Client: The site on this TNase-like domain-containing protein, from unclassified Alphaproteobacteria, mixes greasy helical surface with arginines and glutamines. How can a minibinder cover the nonpolar parts while satisfying the polar ones?

Target: MQILLALGLALSQPQAIDGDTLRDAEGERYRVENIDAPETGPRSECPEERVLGAAATAYVAAWLQQARSVEAHPVGRRDRYGRVVARIEIDGVDLGERLITRGLAQPWRGRKATFCAGAWLLPAAR

Starting binder: MSAKKKKILKDIFNIFENAMDELAEFLKKNGVSIKTQRKIMRKFALHAVKAYEKFKKELEKDD

Co-folded model of the target and the binder:
Amino acid sequence: MQILLALGLALSQPQAIDGDTLRDAEGERYRVENIDAPETGPRSECPEERVLGAAATAYVAAWLQQARSVEAHPVGRRDRYGRVVARIEIDGVDLGERLITRGLAQPWRGRKATFCAGAWLLPAAR
Amino acid sequence: MSAKKKKILKDIFNIFENAMDELAEFLKKNGVSIKTQRKIMRKFALHAVKAYEKFKKELEKDD
Repeated sequence: MQILLALGLALSQPQAIDGDTLRDAEGERYRVENIDAPETGPRSECPEERVLGAAATAYVAAWLQQARSVEAHPVGRRDRYGRVVARIEIDGVDLGERLITRGLAQPWRGRKATFCAGAWLLPAAR
Repeated sequence: MSAKKKKILKDIFNIFENAMDELAEFLKKNGVSIKTQRKIMRKFALHAVKAYEKFKKELEKDD
């Protein structure tokens, strides 16, 4: 029964900072492994990415509000920003995989993903 | 917010999640390419998130 608890870290009151970053009650930050979520800040490459990033963040925040448990499974390293790189499960569901299937993130492919190529977001409309 | 309103929001969230799961399964079963599946799901998810936030706001106002 408790073997899974020995393999993961239960996060205390996690908050969505953006689509691929959570912060727990102790201030520790977790980077969701193997995905790239749209940027919400100055690294955003277009208005469409900023809109999608806000949506991804709000989606994760809404999901966390309904969650009974959130577990981090660290991969054993921190990134250059000091975040614990980890697989995150919300109520047993892989957060990264869910964001990908919802179209709110892309798999990490060794470089930053583009979120700006949408036919319905024509340049003339802004 | 009250416990009743929190329960309603939880149920609304799950209604949206179930709808997205059903849509994703339908697209997969009908042979829609992964690229197109992602575009459709992204559009649905954007509207669902916006709607959820509006529903939460309206429930918070409810007396």

Consultant: All structures and binding effects here are computed, never measured. The binder's first helix sets Phe13 against target Trp63, and Glu17 and Asp21 against target arginines. Its second helix runs from target Ile100 to Gln65. Each design edits the incumbent, the best so far.

Client: Is the binder predicted to bind better with N14F, M20G, K39R and V49I?

Consultant: No, about the same, so the incumbent stays. Binder Phe14 gains target Gln66 and Ile49 adds target Ala55, but binder Leu46 loses that alanine and Gly20 only grazes target Arg102. Gains and losses may cancel.

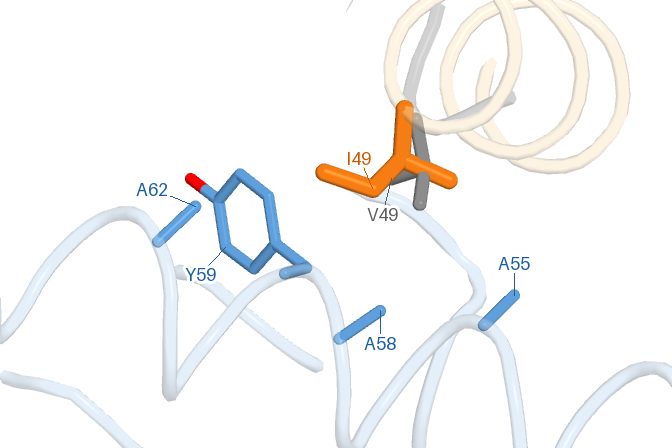
V49I beside target Ala55, Ala58, Tyr59 and Ala62, with the old side chain gray, the new orange and target residues blue. The close-ups each come from a single predicted structure, whose polar contacts are dashed; the text goes by what most predictions agree on, which may be fewer bonds.

Client: Do K6R, E17Q, K39R and R42L make it stickier in the model?

Consultant: No, far less sticky. Binder Glu17 hydrogen-bonded to target Tyr59 and formed salt bridges with Arg98 and Arg102; neutral glutamine keeps none of these. Binder Leu42 also loses target Leu52. The missing charge is a plausible cause, though not isolated.

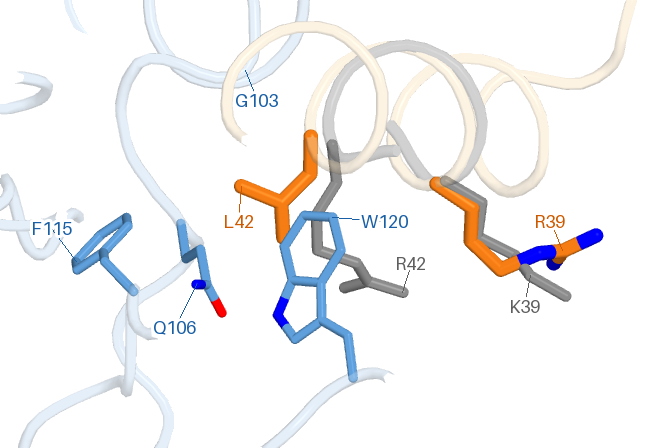
R42L and K39R near target Gly103, Phe115 and Trp120, with the old binder laid onto the new pose.

Client: Is predicted binding worse or better with E17A, M20Y, Y52F and E53K?

Consultant: Far worse. The binder docks differently, putting Ala17 by target Pro47 and Tyr20 by target Val51. Removing its Glu17 carboxylate and the Tyr52 hydroxyl that bonded to target Gln66 may release the original pose.

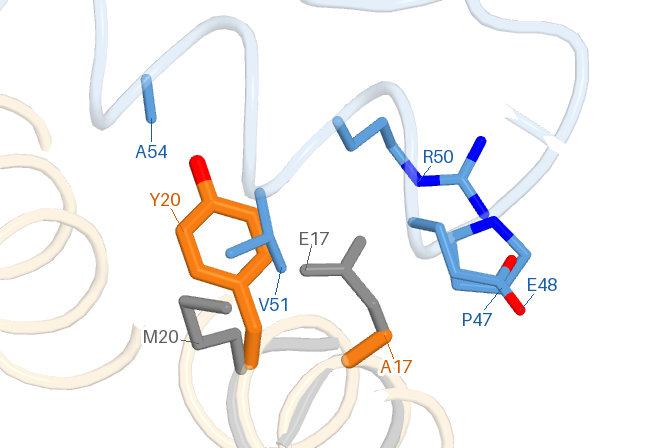
E17A and M20Y near target Pro47, Glu48 and Val51, with the old binder laid onto the new pose.

Client: Should I expect K6H, L9F, R42A and A45V to leave binding intact, or change it?

Consultant: Expect a change for the worse. Binder Ala42 cannot reach target Leu52 as arginine did, and binder Arg38 loses target Ile100 and Thr101. Binder Val45 adds target Arg102, apparently without compensating.

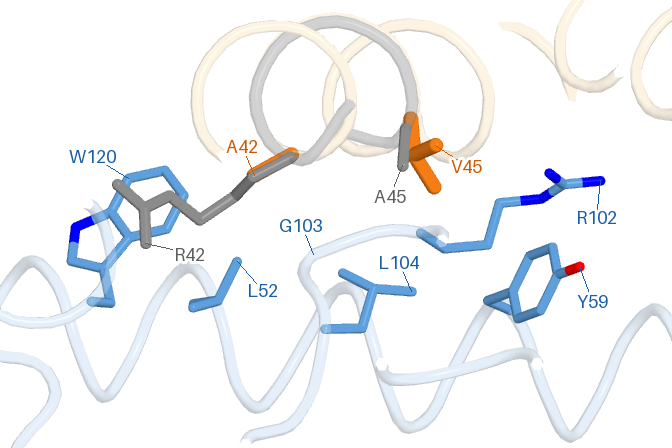
R42A and A45V among target Leu52, Arg102, Gly103 and Leu104.

Client: Does the model have it binding better with K10N and M20I?

Consultant: No, far worse. Binder Asn10 removes a positive charge near target Arg68 and bonds to Gln65, while binder Ile20 still meets target Arg102. However, the pose shifts and binder Arg38 loses target Ile100 and Thr101, perhaps outweighing the gains.

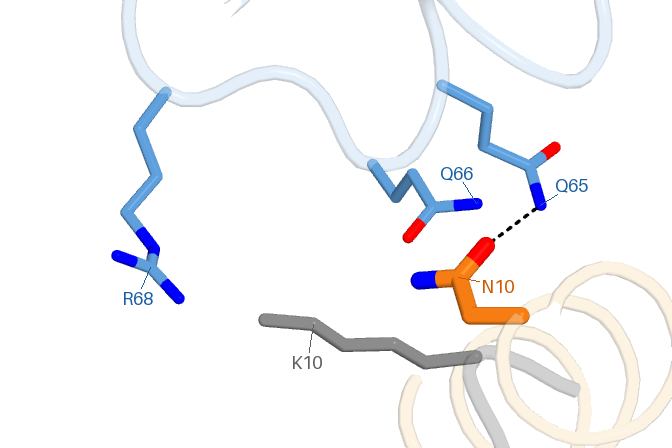
K10N beside target Gln65, Gln66 and Arg68.

Client: Are L9V, F13I, R38H and L46V predicted to make it stickier?

Consultant: No, far less sticky, and no reliable docking emerges. Binder Phe13 covered target Ala62, Trp63 and Gln66, which smaller isoleucine might do poorly, but there are no trustworthy new contacts to test that idea.

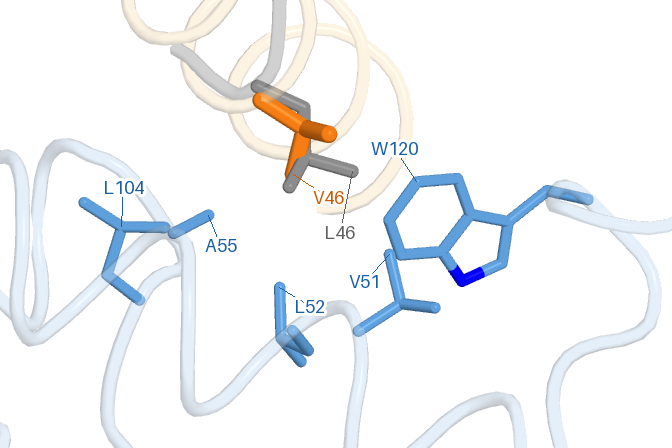
L46V near target Val51, Leu52 and Ala55.

Client: Is computed binding worse or better with M20G, R42M, A45S and K56E?

Consultant: Better, and this becomes the incumbent. Binder Ser45 keeps alanine's contact with target Leu104 and adds a hydrogen bond to the Arg102 backbone. Binder Met42 lies against target Leu52, Gly103 and Leu121, while Gly20 and Glu56 give up contacts. Binder Asp21 gains a salt bridge to target Arg98. Better polar pairing may help, but no single edit can be credited.

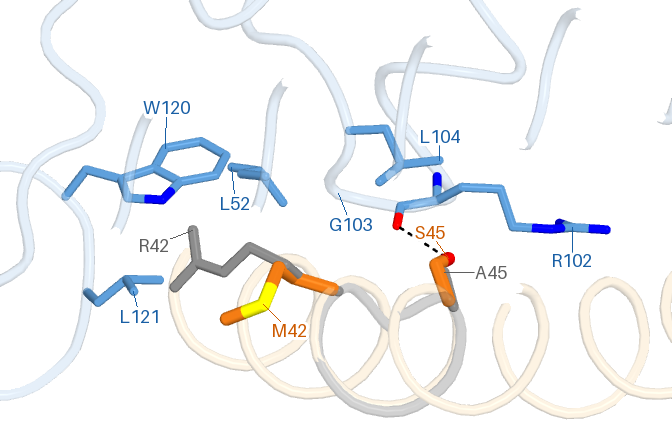
R42M and A45S among target Leu52, Arg102, Leu104 and Leu121.

Client: Should I expect binding to hold or change with R38Y and Y52H?

Consultant: Expect it to worsen. Binder Tyr38 trades arginine's contact with target Pro107 for backbone hydrogen bonds at Gly103 and Ala105. Binder His52, however, loses tyrosine's bond to target Gln66 and scarcely reaches Ala62, which may cost more.

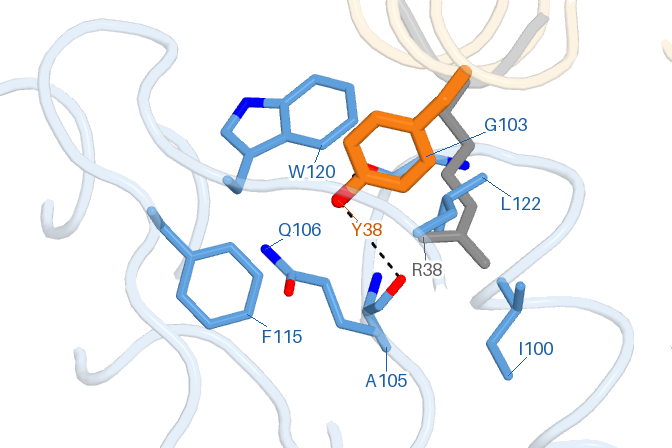
R38Y near target Gly103, Ala105, Gln106 and Trp120.

Client: Is it predicted to bind better with M42R and E53L?

Consultant: No, about the same; the incumbent stays. Binder Arg42 loses target Leu121 but still covers Leu52 and Gly103, suggesting that either long side chain serves. Binder Leu53, like the glutamate, just brushes target Ala58.

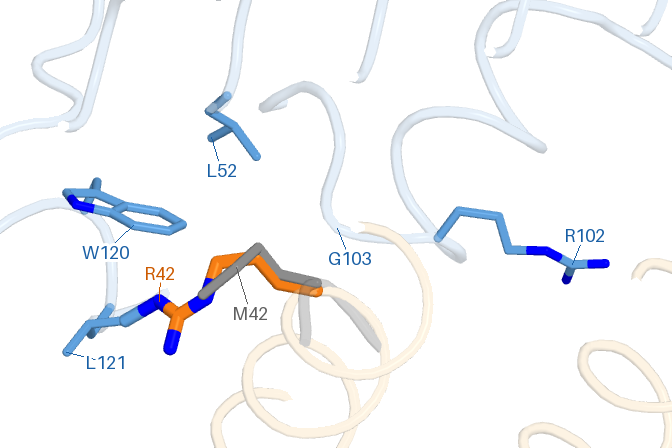
M42R beside target Leu52, Gly103 and Leu121.

Client: Do K39Q, M41W, M42T and Y52I make the modelled binder stickier?

Consultant: No, far less sticky. Binder Trp41 adds a bond to the target's Thr101 backbone, but short Thr42 meets only target Trp120, abandoning Leu52 and Gly103. Binder Ile52 has no hydroxyl for target Gln66. Both losses probably matter.

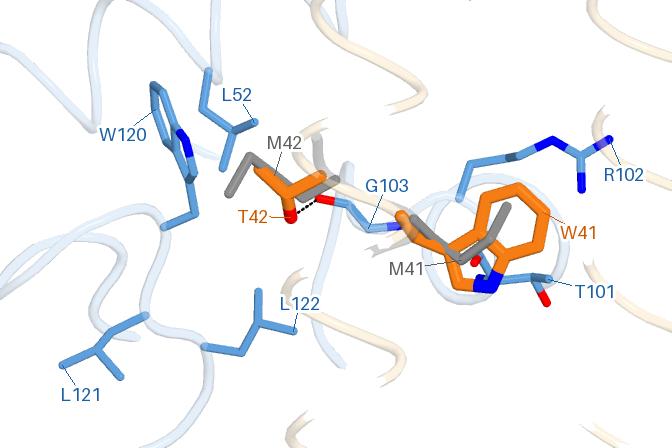
M42T and M41W near target Leu52, Thr101, Arg102 and Trp120.

Client: Is predicted binding worse or better with F13W and L46V?

Consultant: Better, giving a new incumbent. Binder Trp13 keeps phenylalanine's contacts with target Ala62, Trp63 and Gln66 and adds Tyr59. Binder Val46 retreats from target Leu52, while binder Tyr52 gains a bond to target Gln65. The broader ring plausibly suits this aromatic patch, although valine could contribute.

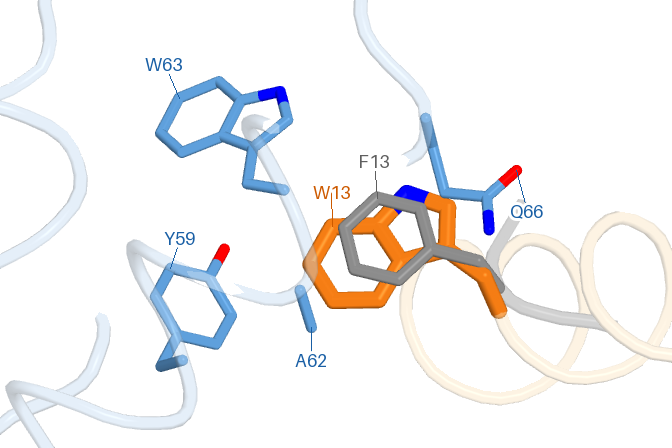
F13W beside target Tyr59, Ala62, Trp63 and Gln66.

Client: Should I expect E17N and V46A to preserve binding, or change it?

Consultant: Expect a change for the worse. Binder Asn17 still hydrogen-bonds to target Tyr59 and Arg102 but cannot form salt bridges. Binder position 46 already made little contact, so the lost charge is the likelier cause.

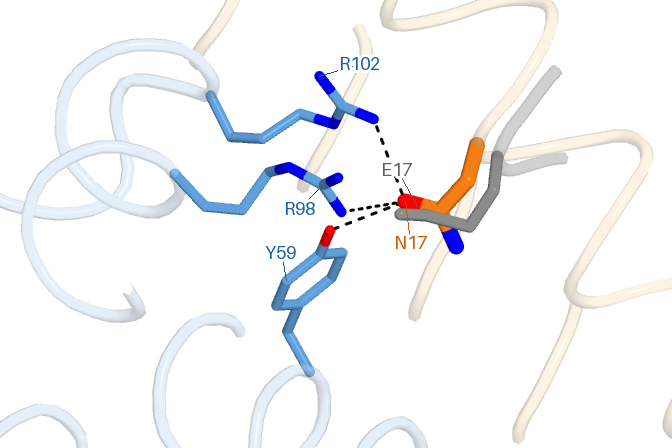
E17N beside target Tyr59, Arg98 and Arg102.

Client: Is it computed to bind better with D21Y, M41Y, V49S and Y52N?

Consultant: No, far worse, with no dependable placement. The edits remove the binder's Asp21 charge beside target Arg102, its nonpolar Val49 against target Ala58 and Tyr59, and its Tyr52 ring. Which matters most is unresolved.

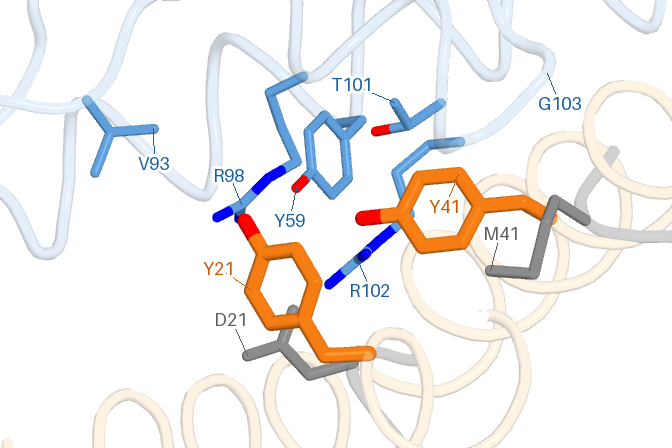
M41Y and D21Y near target Arg98, Thr101 and Arg102, with the variant laid onto the earlier design's pose.

Client: Do L9I and V49I make it stickier in the prediction?

Consultant: No, about equally sticky, so the incumbent stands. Binder Ile9 remains peripheral. Binder Ile49 again adds target Ala55, while binder Tyr52 and Glu56 lose their bonds to target Gln65. The extra carbon seems merely tolerated.

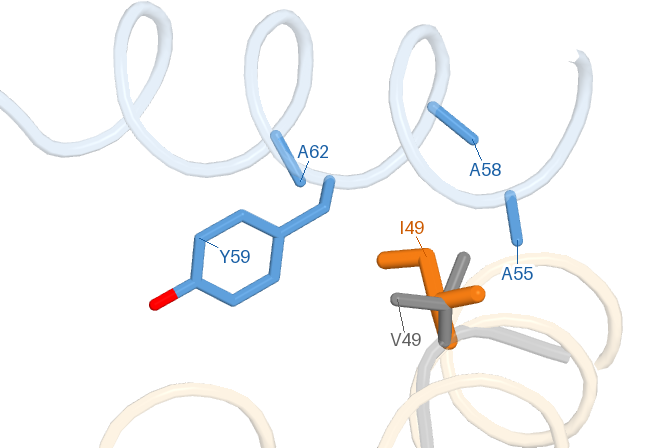
V49I beside target Ala55, Ala58, Tyr59 and Ala62.

Client: Is modelled binding worse or better with E17F and E53R?

Consultant: Far worse. Binder Phe17 rests against target Trp63 and Arg98 but forfeits the salt bridges and the bond to Tyr59. Binder Arg53 loosens contact with target Ala58. Nonpolar packing seems a poor substitute for the carboxylate.

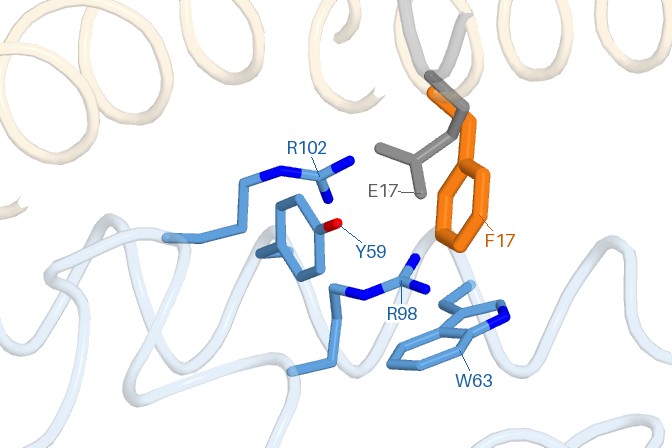
E17F among target Tyr59, Trp63, Arg98 and Arg102.

Client: Should I expect G20E, D21E, R38I and E56L to leave binding intact, or change it?

Consultant: Expect it to become far worse. Binder Glu20 and Glu21 both pair with target Arg102, but Glu20 takes over target Tyr59 from binder Glu17, so the acids may be crowding each other. Binder Ile38 makes little contact, and Leu56 loses the bond to target Gln65.

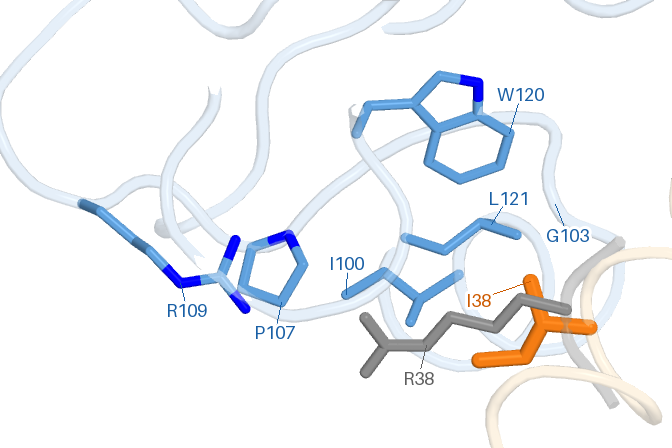
R38I near target Ile100, Gly103, Arg109 and Leu121.

Client: Which design is best overall?

Consultant: The incumbent carrying F13W, M20G, R42M, A45S, L46V and K56E. It is predicted to bind far better than the start, with a confidently modelled interface.

Final binder: MSAKKKKILKDIWNIFENAGDELAEFLKKNGVSIKTQRKIMMKFSVHAVKAYEKFEKELEKDD

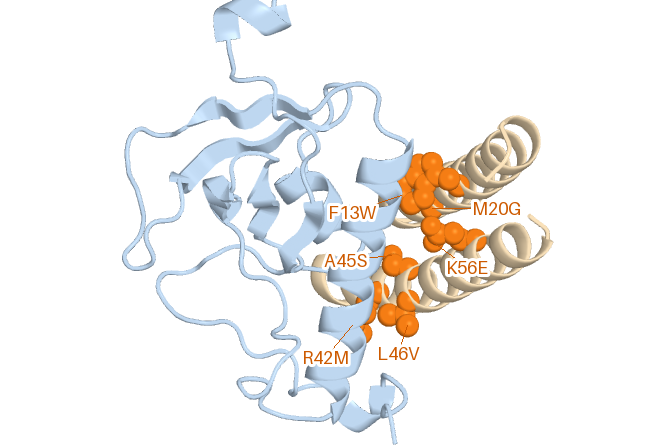
The final complex, target pale blue and binder pale orange, with side chains that differ from the start as orange spheres.

Client: What does this target want from a binder?

Consultant: The predictions favor glutamate at binder position 17, joining target Tyr59, Arg98 and Arg102, supported by binder Asp21. They favor a broad aromatic at binder 13 over target Tyr59 and Trp63, and tyrosine at binder 52 for target Gln65 and Gln66. The second helix also suits a long side chain at 42 reaching target Leu52, serine at 45 for the target's Arg102 backbone, and valine or isoleucine at 49 against target Ala58 and Tyr59.

They disfavor neutralizing binder Glu17, shortening position 42, replacing Tyr52, or putting tyrosine, isoleucine or another acid at 20. Since these edits always came with others, each preference is an inference.